# Nanobody contacts along a strand of a PqqD family chaperone

A leucine on a strand of the target, a PqqD family peptide modification chaperone from Clostridiaceae, lies at the centre of this site, surrounded by aromatic side chains of the starting nanobody. All structures and binding outcomes here are computer predictions based on a modelled interface, not measurements.

Target sequence: MIKDTQYILNPDYELRRLQNQLVLTEKNSANTNSELILLNSTGELIIENLLSKKNFKELLTIVSKAFNIQSDLILDDMNSFINNLLSKNIIIKIEK

Starting nanobody: QVQLQESGGGLVQAGGSLRLSCAASGRTFRRLNFGWFRQAPGKEREFVATIFSGDGKTYYTDSVKGRFTISRDNAKNTVYLQMNSLKPDDTAVYYCAASENRGYFSVNPNEQDYWGQGTQVTVSS

Computed backbone of the complex, before any changes:
Amino acid sequence: MIKDTQYILNPDYELRRLQNQLVLTEKNSANTNSELILLNSTGELIIENLLSKKNFKELLTIVSKAFNIQSDLILDDMNSFINNLLSKNIIIKIEK
Amino acid sequence: QVQLQESGGGLVQAGGSLRLSCAASGRTFRRLNFGWFRQAPGKEREFVATIFSGDGKTYYTDSVKGRFTISRDNAKNTVYLQMNSLKPDDTAVYYCAASENRGYFSVNPNEQDYWGQGTQVTVSS
Repeated sequence: MIKDTQYILNPDYELRRLQNQLVLTEKNSANTNSELILLNSTGELIIENLLSKKNFKELLTIVSKAFNIQSDLILDDMNSFINNLLSKNIIIKIEK
Repeated sequence: QVQLQESGGGLVQAGGSLRLSCAASGRTFRRLNFGWFRQAPGKEREFVATIFSGDGKTYYTDSVKGRFTISRDNAKNTVYLQMNSLKPDDTAVYYCAASENRGYFSVNPNEQDYWGQGTQVTVSS
């Protein structure tokens, strides 16, 4: 059972509001707008909640409640999303 | 794989309008985030606009906000960029790009999964 892997936003990124929308910027970037990561509604929700550590079940519950969709119906999409963020090093795993 | 083909570029006077089209091949169109980028002579390729899959949220670079509109037609597998109130500074090769990233879109050209060939837009005084 893979229950306790926790995730957090990579500390090299920060969440910022630019012109009434949430974006990610890399802290080490020399450029401003050329290094932005734009977020859709699901991305905003997940990244905001990963400002502190969360496991997959917590994230699944958060998204399920926010969009009023049963967890089972979004499970595959959530797995794909988390894996994509990990592969791009936007979020990282935390081990105890 | 996804192939992207832009069309609709051309020569237009300042204040005019053009609509660019980006035809996408493949059954994955609905899952892709699309963006328009442009490259003026002697400059780096820069982000113009994006439209997300799913919720259809859009973003625009500051210099085109209010003048350009990105849209998508899932039935035609086509993305559009409606460009109004064109200025000479809008002169560039315009590129369609697509990303498989879920929930986010990087404005960095190097992070895009697919590119079109580009279409020239020239705005004269």

Numbering is sequential along each chain and follows no antibody scheme. The central leucine, target L38, meets binder F47 from the framework, F52 and Y59 from CDR2, and F105 and V107 from CDR3. The CDR3 backbone hydrogen-bonds to that of target L36, L38 and N40. Each step mutates the incumbent, the best design so far, and is compared with it.

## The central strand and the rim

Y59L, in CDR2, is predicted to impair binding severely. The tyrosine lies against target Q21, L38 and L39 and hydrogen-bonds to the L39 backbone. Leucine touches target Q19 and L38 but loses the rest, and binder D55 no longer rests against target N40. A short, branched side chain probably covers this surface less well than a flat ring. Y59 stays.

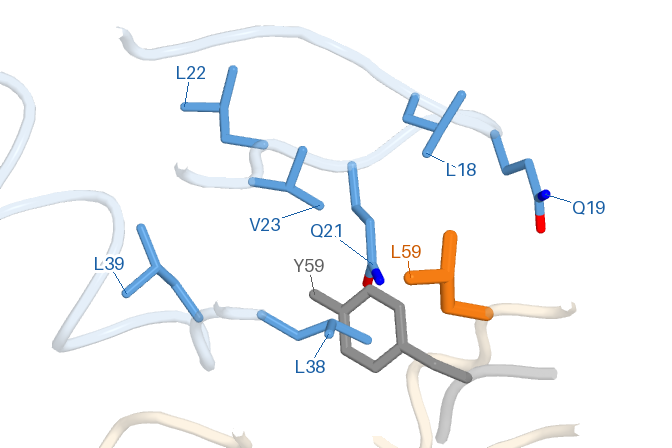
Y59L near target Q21, L38 and L39, with the old side chain gray, the new one orange and target residues blue. Throughout, dashed lines are the polar contacts of just the one model drawn; the text goes by what most predictions agree on, which may be fewer bonds.

E111Y, in CDR3, leaves predicted binding about the same. The glutamate only grazes target K88, whereas tyrosine lies against it and hydrogen-bonds to target Y13. Binder F105 meanwhile loses its packing with target L38, which may offset the gain at the rim. The mutation is not kept.

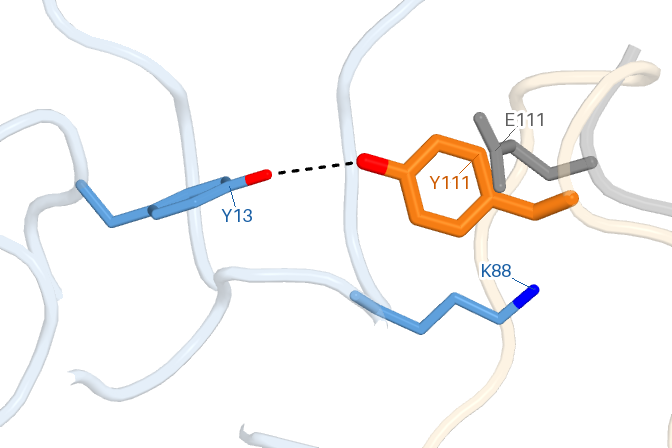
E111Y beside target Y13 and K88.

Y59F is predicted to be tolerated. Removing the hydroxyl removes the hydrogen bond to target L39, but the ring remains on L38, and binder Y60 and K65 gain contacts with target Q19. Set beside the leucine result, this suggests that the ring matters more than its hydroxyl. The incumbent is unchanged.

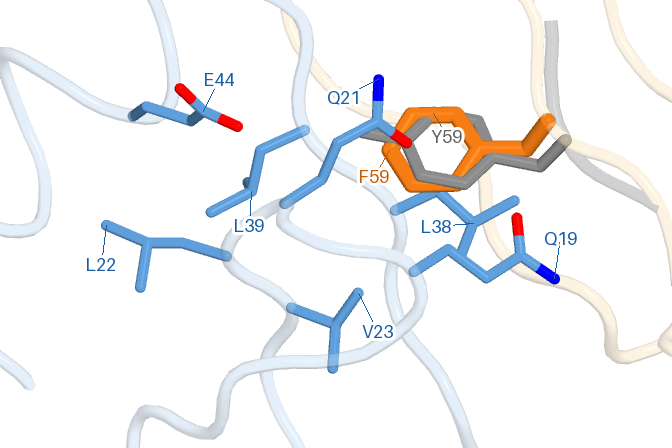
Y59F among target Q19, Q21, L38 and L39.

## The pocket between strand and helix, and the adjoining loop

With Y104D, in CDR3, the nanobody is predicted to bind worse. Tyrosine occupies a largely nonpolar pocket formed by target I37, N84, L85 and I90. Aspartate trades that packing for a hydrogen bond to target N84 and a salt bridge with K88, while binder Y59 loses its hold on target L39. The polar contacts probably cannot repay the loss of nonpolar burial, and Y104 is retained.

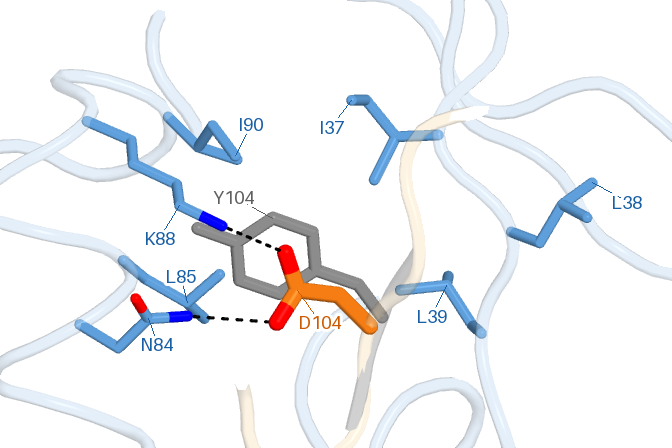
Y104D with target I37, N84, L85, K88 and I90.

F52L, in CDR2, makes little difference to predicted binding and is set aside. Leucine covers the same target residues as phenylalanine: L38, L39 and N40. The backbone of binder S53 gains a hydrogen bond to target N40, while binder F47 and Y59 lose contact with target L38 and L39, respectively. An aliphatic side chain appears sufficient here.

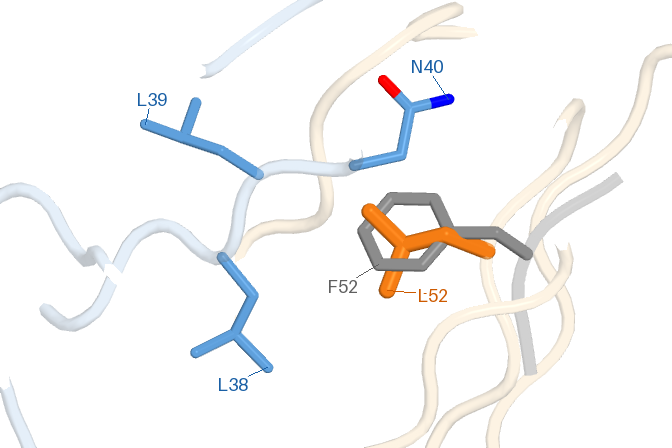
F52L next to target L38, L39 and N40.

Together, the CDR3 mutations N101K and F105W are predicted to be neutral. Lysine gives up the asparagine's hydrogen bond to target N84 and only brushes that residue. Tryptophan keeps both the backbone hydrogen bond and the side-chain contact with target L38, suggesting room for a larger ring. Neither is adopted at this step.

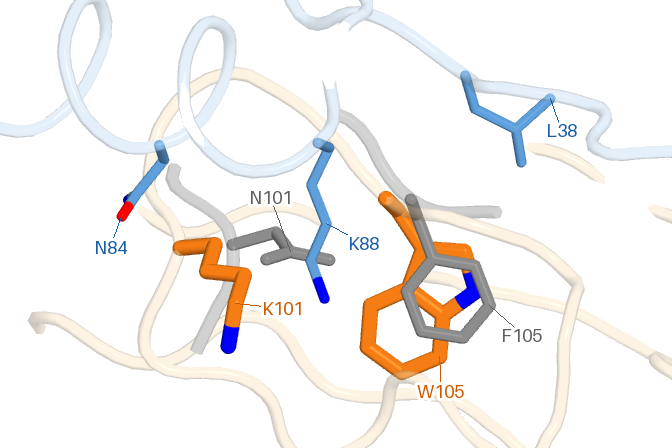
N101K and F105W with target L38, N84 and K88.

Pairing G54S in CDR2 with Y104I gives a comparable predicted binder, and the incumbent stands. Serine adds a hydrogen bond to target N40 where glycine has no steady contact. Isoleucine keeps target I37 and L85, exchanging N84 and I90 for F81 and K88. The pocket may accept a nonaromatic hydrophobic residue, although the serine could be masking a cost.

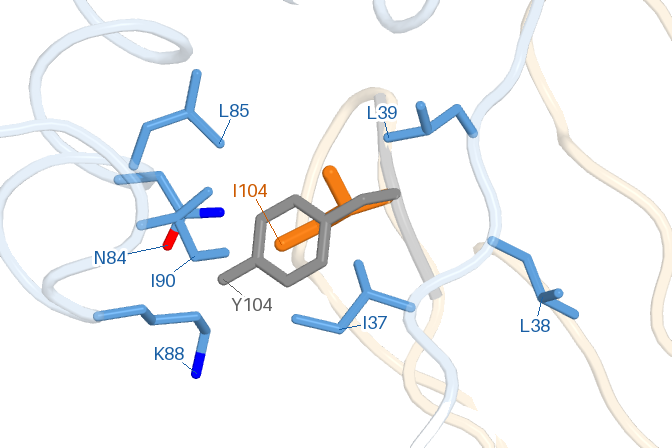
Y104I among target I37, N84, L85 and K88.

## CDR3 along the strand and helix

V107T is predicted to improve binding and is carried forward. Threonine resembles valine in shape, and it preserves the backbone pairing with target L36 and the packing against L36 and L38, though not the contact with S34. Its hydroxyl adds a hydrogen bond to the target L36 backbone. The gain plausibly comes from satisfying a polar group on the strand edge without adding bulk.

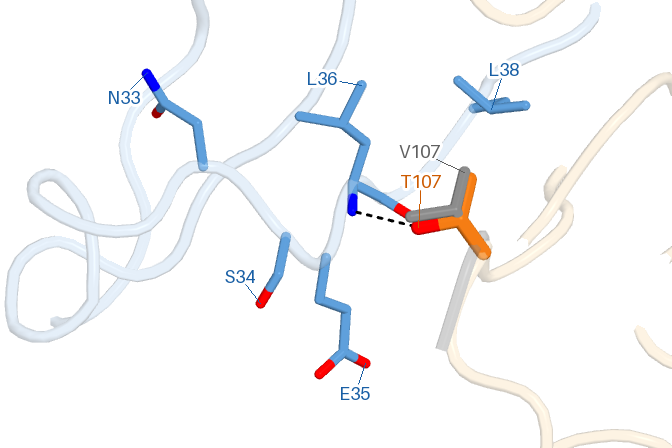
V107T alongside target S34, L36 and L38.

On this incumbent, R102P is predicted to be tolerated, without benefit. Arginine forms a salt bridge with target D77, touches F81 and makes a backbone hydrogen bond to N84. Proline replaces these with a backbone hydrogen bond to target N40, while binder Y104 gains contacts with target F81 and N84, perhaps in compensation. The incumbent keeps arginine.

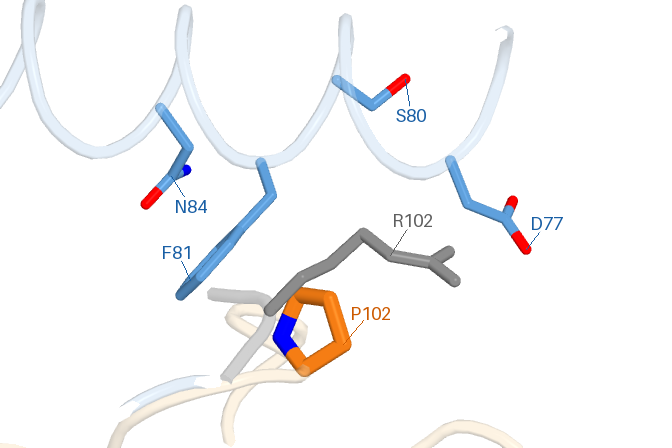
R102P near target D77, S80, F81 and N84.

Predicted binding is also level after S106N. Both side chains hydrogen-bond to target E35, and asparagine additionally lies against it. Either small polar residue seems to suit this CDR3 position, and serine remains.

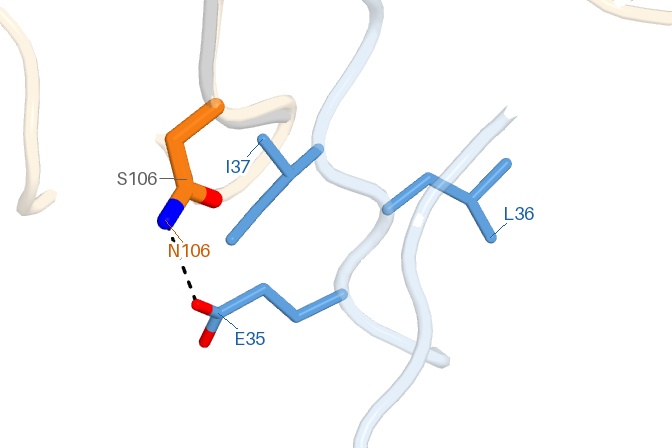
S106N beside target E35, L36 and I37.

## The polar flanks of the strand

The combination of K57R in CDR2 and N101K is a better predicted binder and becomes the incumbent. Arginine keeps the lysine's salt bridge with target E44 and its contact with N40, while also reaching Q21 and hydrogen-bonding to the L39 backbone. Binder K101 touches target N84 but lacks the asparagine's hydrogen bond. The broad guanidinium group, able to engage several partners, offers a plausible explanation, but neither mutation is tested alone.

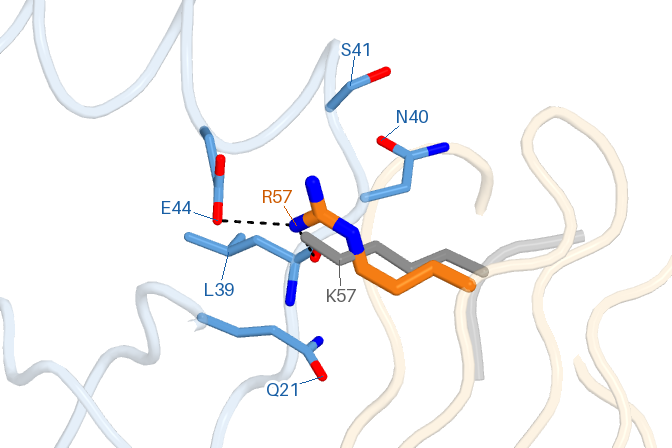
K57R with target Q21, L39, N40 and E44.

T58S with Y59R, both in CDR2, is predicted to be damaging and is discarded. Serine loses the threonine's marginal contact with target Q21. Arginine hydrogen-bonds to target Q21 and the L39 backbone and still touches L38, but gives up the tyrosine's contacts with Q19 and L36. Binder F105 also loses its packing with target L38. The result fits a preference for a ring at position 59, though T58S may contribute.

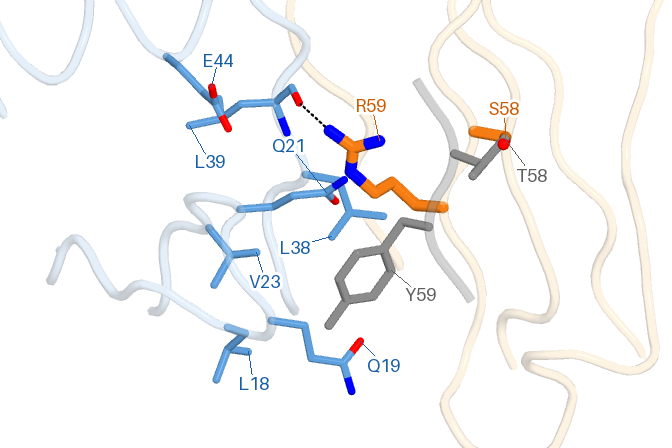
T58S and Y59R near target Q19, Q21, L38 and L39.

S106L yields a poorer predicted binder. Leucine reaches target I37 but cannot make the serine's hydrogen bond to E35, and binder Y104 loses contact with target K88. Because asparagine keeps the E35 bond and is tolerated, a hydrogen-bond donor seems more useful here than extra nonpolar surface. Serine is kept.

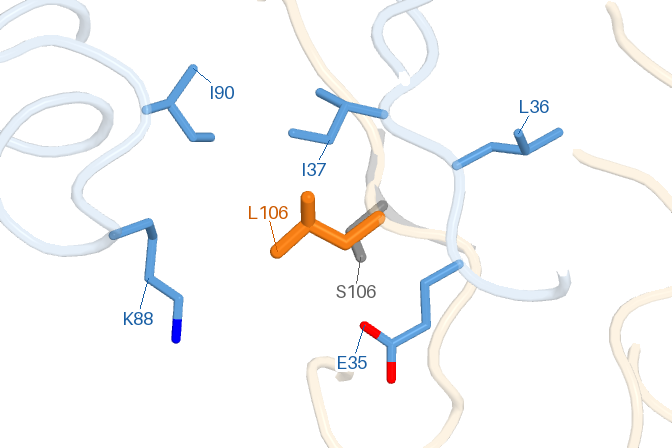
S106L with target E35, I37 and K88.

## The nonpolar centre and the helix face

Y104H is predicted to impair binding. In the incumbent, tyrosine contacts target I37, F81, N84, L85 and K88. Histidine retains I37 and L85 and hydrogen-bonds to N84, but no longer meets F81 or K88. The smaller, more polar ring probably fills the pocket less well, and it is not adopted.

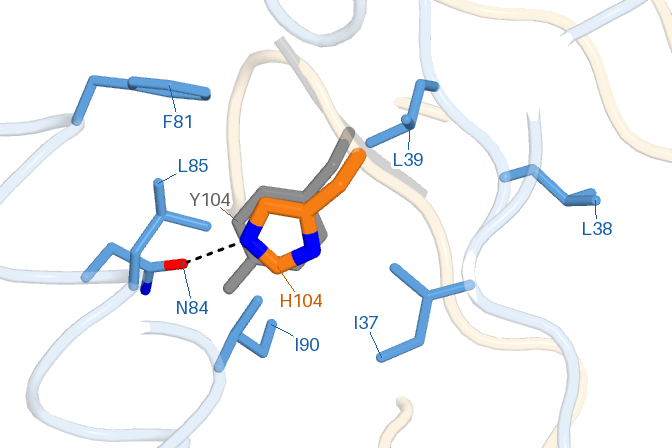
Y104H among target I37, F81, N84 and L85.

A design carrying F52N and F105W is predicted to bind far worse and is dropped. Asparagine only skims target N40, giving up the phenylalanine's cover of L38 and L39. Binder F47 also leaves target L38, and binder D55 loses a hydrogen bond to target S41. Tryptophan preserves the contacts at position 105 and is tolerated in its earlier pairing, so lost hydrophobic bulk at position 52 is the likelier cause, although F52N is not isolated.

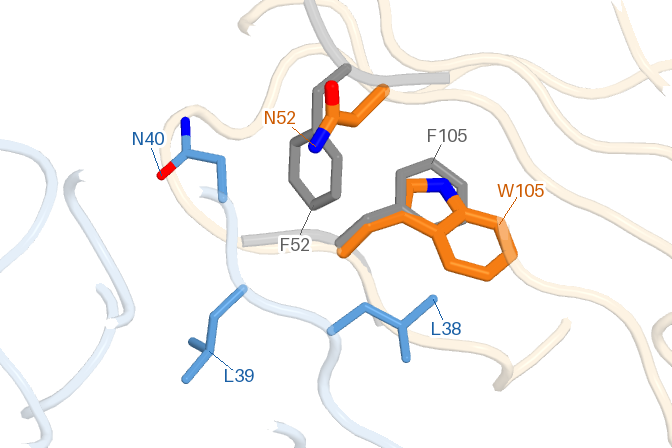
F52N and F105W around target L38, L39 and N40.

R102P, now made alongside the inherited R57 and K101, is predicted to be advantageous and joins the incumbent. In this background R102 has already lost its backbone hydrogen bond to target N84 and holds only the salt bridge with D77. Proline instead rests against target D77 and S80 on the helix, and binder Y59 regains target Q21. With less to lose from arginine, the packing and backbone restraint of proline may now bring a net gain. A mutation that is neutral in one design can thus matter in another.

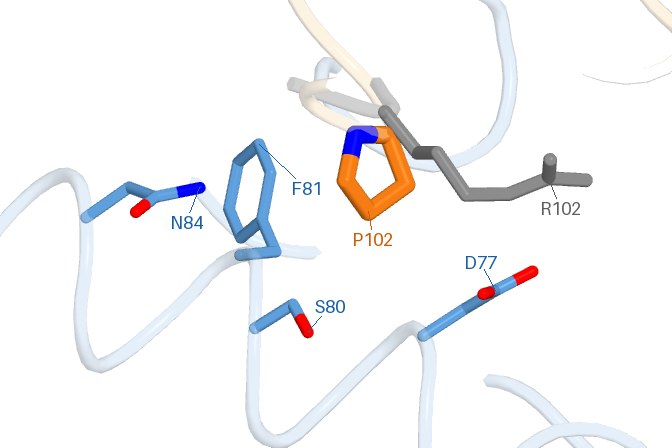
R102P facing target D77, S80, F81 and N84.

Y104W is predicted to weaken binding, so tyrosine stays. Tryptophan touches the same target residues, I37, F81, N84, L85 and K88, and the only contact lost is the hydrogen bond from the binder T58 backbone to target Q21. The contacts do not clearly explain the result; the larger ring may fit the pocket less comfortably.

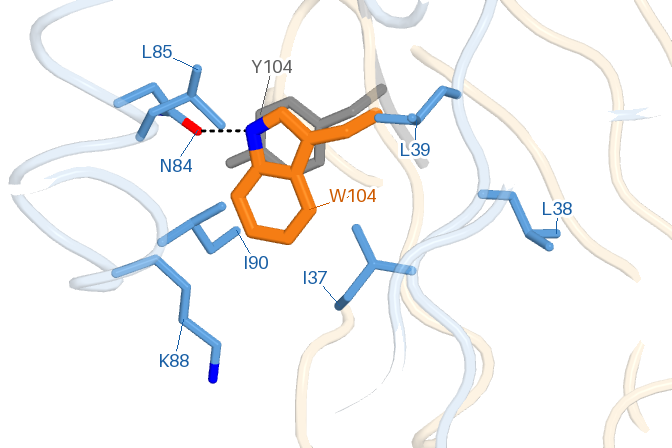
Y104W with target I37, N84, L85 and K88.

T50S, in CDR2, has no clear effect on predicted binding. Threonine leans on target L38, whereas serine, lacking the methyl group, scarcely reaches it. This contact appears dispensable while larger side chains surround the leucine. The incumbent retains threonine.

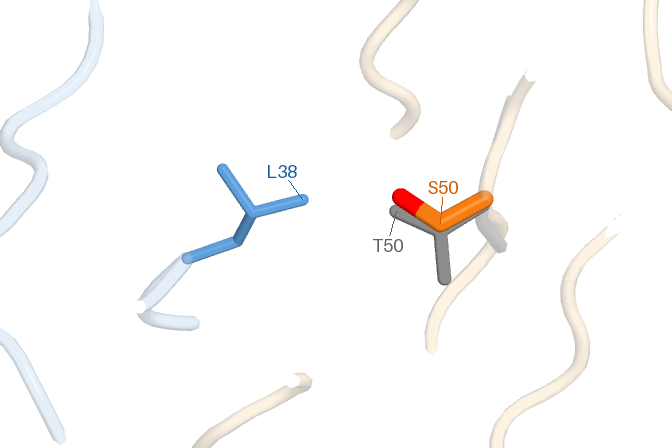
T50S next to target L38.

P102G makes the nanobody a poorer predicted binder. Glycine loses the proline's packing with target D77 and S80 and only grazes N40, while binder T58 and Y59 lose contact with target Q21. Both the missing side chain and a more flexible loop may contribute. Proline is kept.

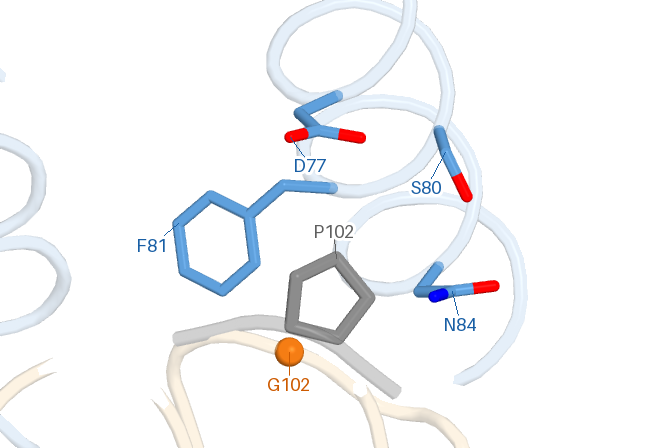
P102G near target D77, S80, F81 and N84.

## The complete interface

The best design overall carries K57R, N101K, R102P and V107T. It is predicted to bind far better than the starting nanobody, and its interface is modelled with confidence.

Final nanobody: QVQLQESGGGLVQAGGSLRLSCAASGRTFRRLNFGWFRQAPGKEREFVATIFSGDGRTYYTDSVKGRFTISRDNAKNTVYLQMNSLKPDDTAVYYCAASEKPGYFSTNPNEQDYWGQGTQVTVSS

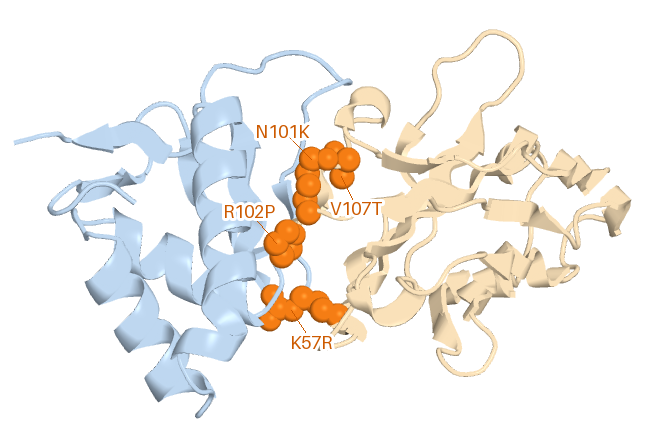
The whole final complex, with the target pale blue, the binder pale orange and side chains that differ from the start as orange spheres.

The predictions favor a binder that pairs its CDR3 backbone with the target from L36 to N40 and encloses target L38 in hydrophobic side chains. That means an aromatic ring at binder position 59, phenylalanine or leucine at 52, and phenylalanine or tryptophan at 105. Tyrosine at binder position 104 suits the pocket around target I37 and L85, with isoleucine tolerated in the company of G54S.

Around this centre, they favor threonine at binder position 107 to bond with the target L36 backbone, and a small hydrogen-bond donor at 106 for target E35. Binder R57, which spans target E44 and the L39 backbone, is favored together with K101, and in that setting proline at 102 suits the helix face.

The choices predicted to cost binding are leucine at 59 or 106, aspartate, histidine or tryptophan at 104, and glycine at 102. Asparagine at 52 and arginine at 59 also look best avoided, on the evidence of paired mutations. In these models, new polar contacts are most useful where they leave the existing hydrophobic packing in place.